A minibinder and its variants against a bacterial cyclophilin-like protein

The target was a bacterial cyclophilin-like domain-containing protein: MQNIEIKVKVNSKTFTGKLYDNQTAKAFKALLPLTIKMEDFNRNEKKYDFQKPFPTNNHNPTKISKGDLMIWSDNTLVLFYKSFATPYSYTKLGKIDDPAGLEQALGSGNVTITFE

The starting design was a 70-residue minibinder: NAERKIEAFYSESMAELEELRKGPTLEELRRFDSKLLASQAKVKAEIGGPSKKLEMVSRNIWAQTNELMQ

Computed backbone of the complex, before any changes:
């Protein structure tokens, strides 16, 4: 993570996280600071569809952990707030360091999140 | 067409899942998940390859079985 710490701000809470050292994360970092309205999807993630695709390297992680930040397909940012097994593929982007309280802060509906 | 096949996949999968909501075992849910993946792969082949919409529908159904396992 050479100098790729991020903050994820939602509903007056701030979470510290990191972006991994990969092309996808570099493309995402270039968009920061970013404030977006993310949709709740599948009651396990918040998602946002960008208009432009990211460079991707899709792999099946077999297991999602709370706080994982990924690109699904080539243009959908997903922030997971539940842990679960998955047969699907994603491109890893980063993670929240300590996801305690993340689900509660995100709430059950659409939510505005700032990445910086 | 691809839209009709994806809609049929969703409808058929959800009909089976609704029967399971009546008190499923973990074994029944795992069997359902295996059938879901097989059905997804079959539809993917029938529509000519990857589809974001097909996977979105599949991910939604997968999430619902995960909730029942909780």
């Amino acid at each position: 993570m050479q100098n790729i710490e991020i903050k994820v701000k939602v509903n007056s809470k701030t979470f510290t996280g990191k972006l991994y050292d990969n092309q996808t994360a570099k493309a995402f970092k270039a968009l920061l600071p970013l404030t977006i309205k993310m949709e709740d999807f599948n009651r396990n993630e918040k998602k946002y569809d960008f208009q432009k695709p990211f460079p991707t390297n899709n792999h099946n992680p077999t297991k999602i952990s709370k706080g994982d930040l990924m690109i699904w397909s080539d243009n959908t940012l997903v922030l997971f707030y539940k842990s679960f097994a998955t047969p699907y593929s994603y491109t890893k982007l980063g993670k929240i360091d300590d996801p305690a309280g993340l689900e509660q802060a995100l709430g059950s509906g659409n939510v505005t999140i700032t990445f910086e | 067409n691809a839209e009709r096949k994806i809609e049929a996949f969703y409808s058929e999968s959800m009909a089976e899942l609704e029967e399971l909501r009546k008190g499923p075992t973990l074994e029944e849910l795992r069997r359902f998940d295996s059938k879901l993946l097989a059905s997804q792969a079959k539809v993917k082949a029938e529509i000519g390859g990857p589809s974001k919409k097909l996977e979105m529908v599949s991910r939604n159904i997968w999430a619902q079985t995960n909730e029942l396992m909780q």

The site combined target strands bearing F41, E45, D49 and W72 with loops bearing N42, R43 and the stretch from F84 to Y90. The binder met it mainly through helix 3, with L37 and Q40 reaching over from helix 2. All structures and binding outcomes here were predicted, with no experimental measurements behind them. Each round compared one substitution with the reference, the best design up to that point.

In round 1, E55N gave a binder predicted to hold the target far more loosely. On helix 3, E55 had hydrogen-bonded to target W72 and lain against both W72 and Y88. The variant could not be placed with confidence, but the shorter, neutral asparagine probably could not keep those contacts.

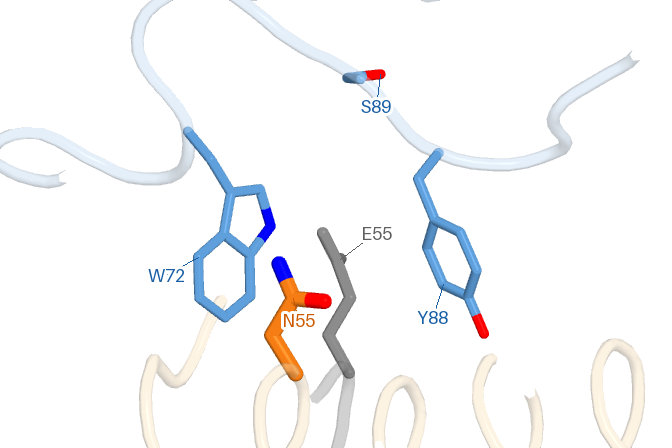
E55N beside target W72, Y88 and S89, with the old side chain gray, the new one orange and target residues blue. In every panel, a dashed line is a polar contact in that particular model; the description keeps to bonds found in a majority of the models.

With M56E in round 2, the binder was expected to bind far less tightly. This helix 3 methionine had rested on target F41 and W72. No reliable complex emerged, plausibly because burying a charge against aromatic rings strips away its water without supplying a partner.

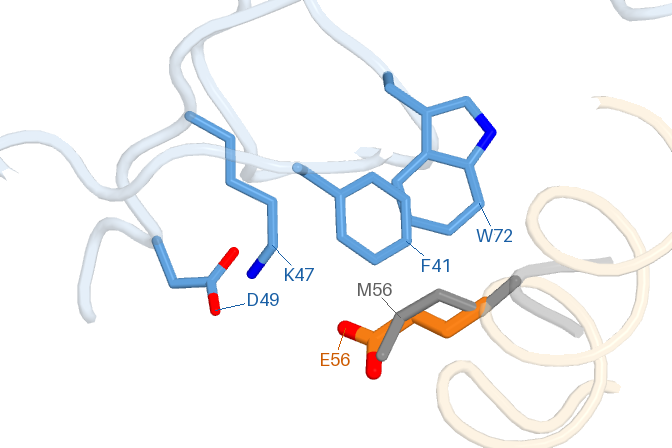
M56E with target F41, K47, D49 and W72.

When K52M was introduced in round 3, the modelled complex was far weaker. K52, on helix 3, had packed against target W72 and S73 and hydrogen-bonded to N75 and T76. Methionine kept the packing but lost the bonds, suggesting that lysine's amino tip mattered.

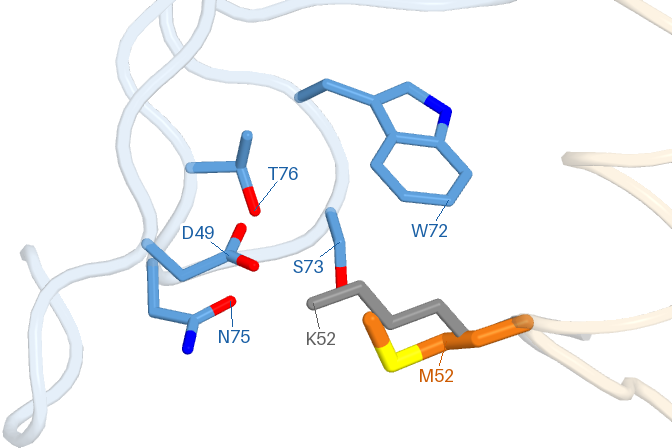
K52M among target W72, S73, N75 and T76.

Round 4, K52Q, produced a binder predicted to bind far more loosely, with no dependable structure to inspect. Glutamine can donate hydrogen bonds, so polarity alone seemed insufficient without lysine's reach or charge.

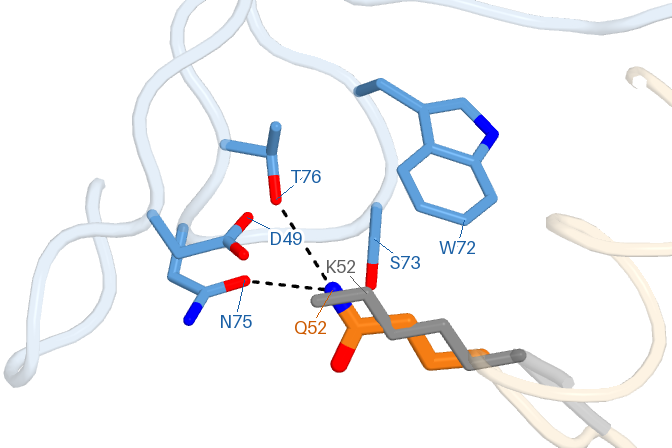
K52Q among target W72, S73, N75 and T76.

With R59V in round 5, binding was expected to be far less tight. From the middle of helix 3, R59 had formed a salt bridge with target E45, packed against W72, Y88 and Y90, and hydrogen-bonded to Y90. The variant's placement was uncertain, but a short, nonpolar valine could hardly replace that network.

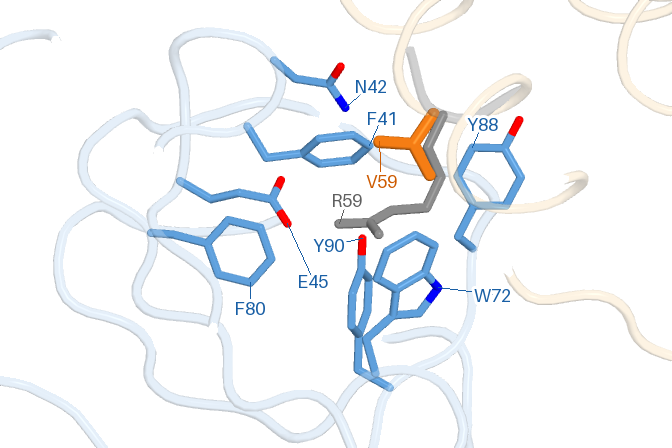
R59V facing target E45, W72, Y88 and Y90.

When E55W was introduced in round 6, the predicted complex was far weaker and its geometry unresolved. Tryptophan cannot accept a hydrogen bond from target W72 as glutamate can, and its bulk may have crowded the space beside Y88.

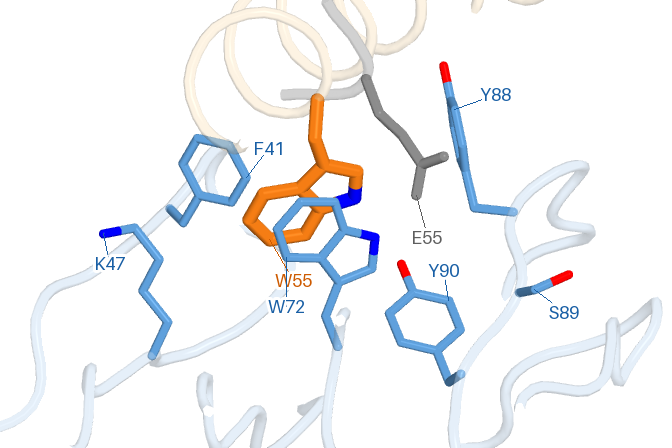
E55W near target F41, W72, Y88 and Y90.

In round 7, E67K left the binder with a far looser predicted grip. Near the end of helix 3, a salt bridge with target R43 gave way to neighbouring positive charges, which presumably repelled each other. Binder Q40 also lost its hydrogen bond to target Y88, and new packing of binder R59 against target F41 did not compensate. The starting design was still the reference.

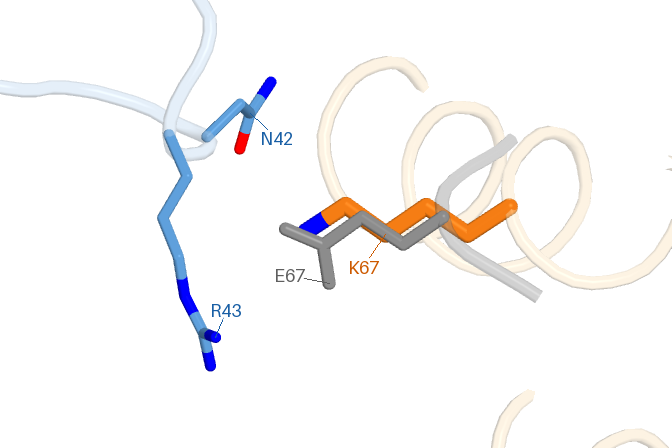
E67K next to target N42 and R43.

With N66L in round 8, the binder was expected to bind more tightly. The asparagine, late in helix 3, had only grazed target F84, whereas leucine settled against it. Covering that ring with a nonpolar side chain likely explained the gain. This variant became the reference.

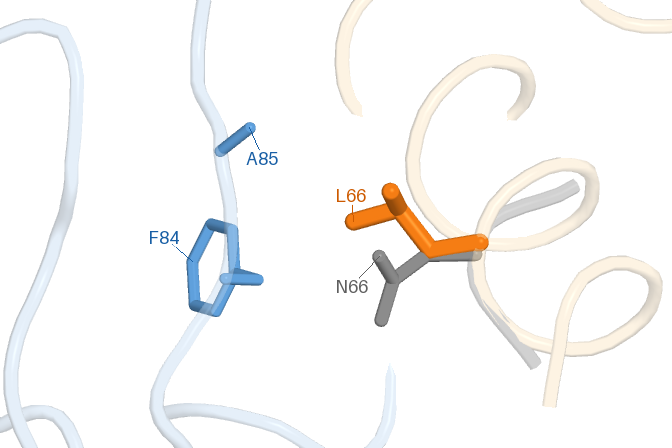
N66L beside target F84 and A85.

When W62L was introduced in round 9, the computed complex was weaker. In the reference, W62 on helix 3 lay across target T86, P87 and Y88 and hydrogen-bonded to the A85 backbone. Leucine retained only the P87 and Y88 contacts, and binder S58 lost its packing and backbone hydrogen bond with target Y88. A smaller side chain without a donor apparently held this loop less well.

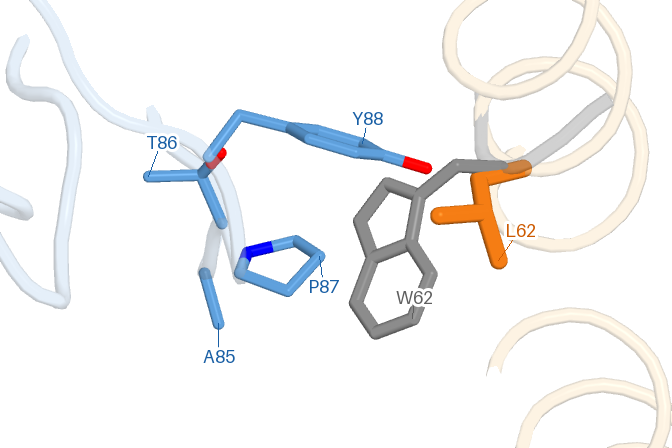
W62L against target A85, T86, P87 and Y88.

Round 10, W62Q, gave a binder predicted to bind far more loosely. Glutamine packed only against target P87, and binder S58 lost its hydrogen bond to target Y88. Although a potential donor, glutamine did not recover the A85 bond, and its poorer showing than leucine suggested that nonpolar surface counted here.

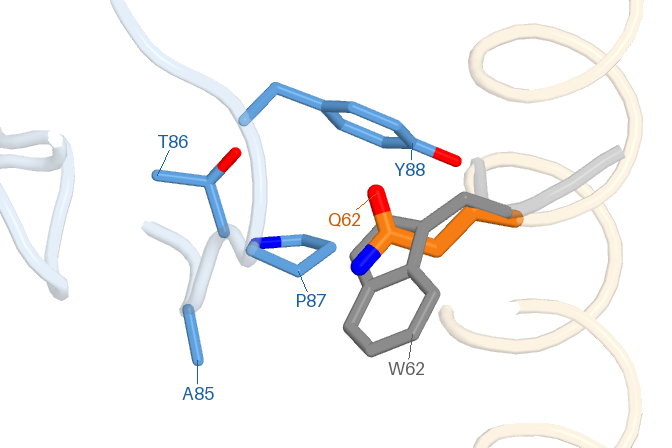
W62Q against target A85, T86, P87 and Y88.

With L66P in round 11, the binder was expected to bind far less tightly, and no trustworthy arrangement was obtained. The substitution removed the leucine that covered target F84. Proline, lacking a backbone NH, probably disrupted helix 3 as well.

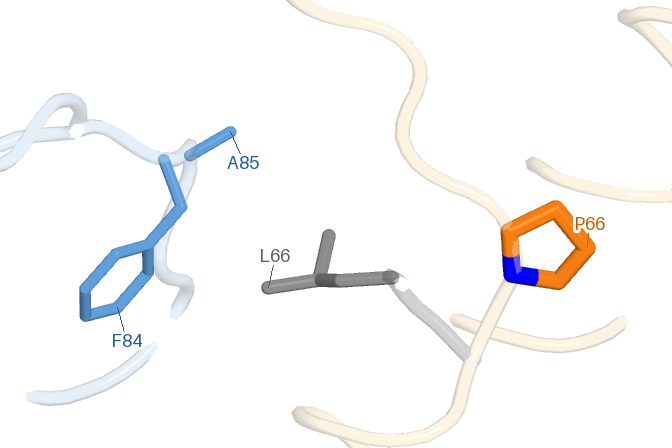
L66P beside target F84 and A85.

When Q40I was introduced in round 12, the modelled complex was far weaker. This helix 2 position only brushed target Y88 in both reference and variant, so its own contacts did not explain the drop. Elsewhere, binder L37 lost its packing against target P87, and binder K52 lost its hydrogen bond to target T76 and a salt bridge that this reference made with target D49. The branched isoleucine may have shifted how the helices sat.

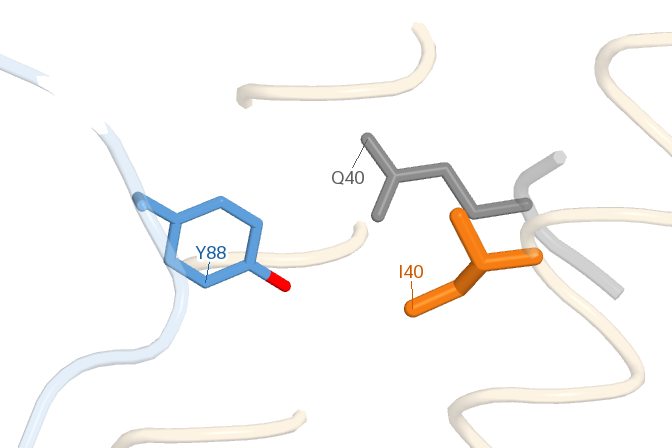
Q40I near target Y88.

Round 13 placed K52M on the reference carrying N66L, and the result was predicted to bind more loosely. Methionine again stayed against target W72 and S73, but gave up the D49 salt bridge and the hydrogen bonds to N75 and T76. As before, lysine's charged tip seemed to be the missing piece.

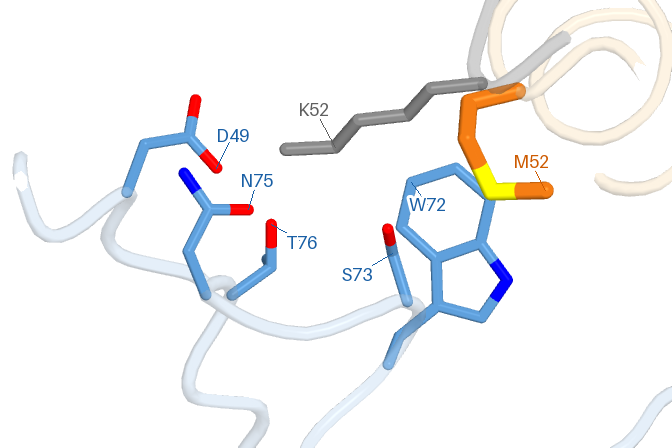
K52M with target D49, W72, S73, N75 and T76.

With P24A in round 14, the binder was expected to bind more tightly. Neither residue at this binder loop position made lasting contact with the target, so the interface offered no explanation. Alanine may have let the loop adopt a more comfortable shape. P24A joined N66L in the reference.

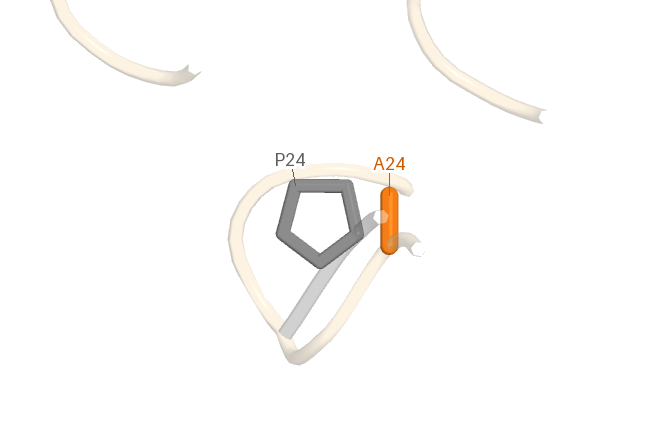
P24A, with no target residue close enough to be drawn.

When D33A was introduced in round 15, the predicted complex was tighter. This helix 2 position did not consistently touch the target before or after, although binder W62 gained packing against target A85. Alanine favors helices more than aspartate does, so a steadier scaffold was a possible cause. D33A was carried into the reference.

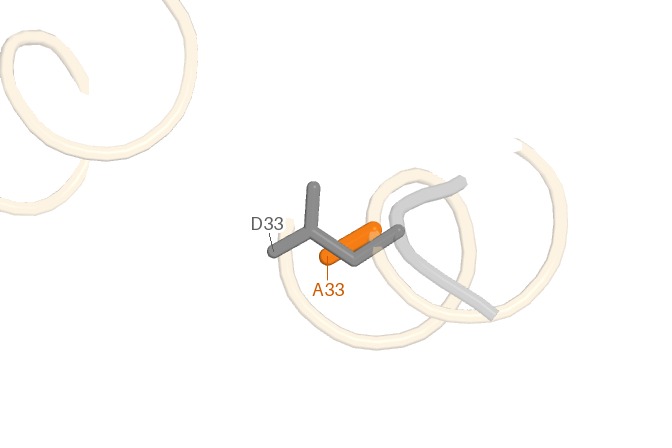
D33A, with no target residue near enough to appear.

In round 16, E55D gave a binder predicted to bind more loosely, and it was not kept. Aspartate made only glancing contact with target W72, losing the hydrogen bond and the Y88 packing, while binder R59 gained contact with target F41. Since the charge was unchanged, reach seemed to matter. Together with E55N and E55W, this suggested a need for both glutamate's length and its carboxylate.

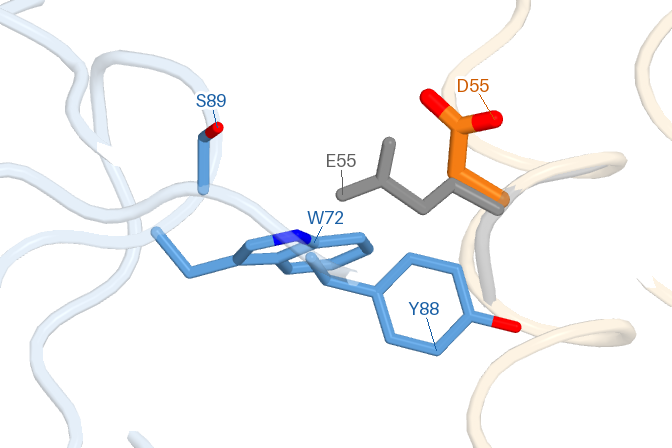
E55D beside target W72, Y88 and S89.

The best design overall carried P24A, D33A and N66L, had a confidently modelled interface, and was predicted to bind far more tightly than the start: NAERKIEAFYSESMAELEELRKGATLEELRRFASKLLASQAKVKAEIGGPSKKLEMVSRNIWAQTLELMQ

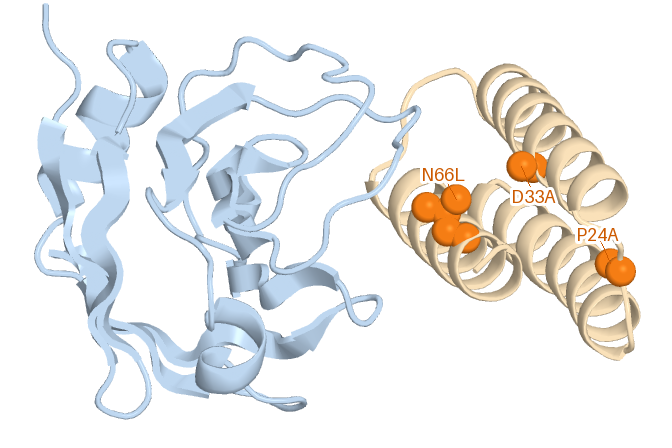
The whole final complex, with the target pale blue, the binder pale orange and side chains that differ from the start as orange spheres.

For this target, the predictions favored a helix that covered the exposed aromatic rings while pairing with the charges around them. On the binder, that meant nonpolar M56 against target F41 and W72, nonpolar L66 against target F84, and the broad, hydrogen-bonding ring of W62 along the target loop from A85 to Y88. It also meant long, charged binder side chains: K52 for target D49, N75 and T76, E55 for target W72, R59 for target E45 and the nearby rings, and E67 for target R43. In supporting positions, the predictions favored keeping binder Q40 and placing alanine at 24 and 33. They disfavored shortening or neutralizing the charged side chains at 52, 55 and 59, a bulky ring at 55, a negative charge at 56, a smaller residue at 62, proline at 66, isoleucine at 40, and a positive charge facing target R43.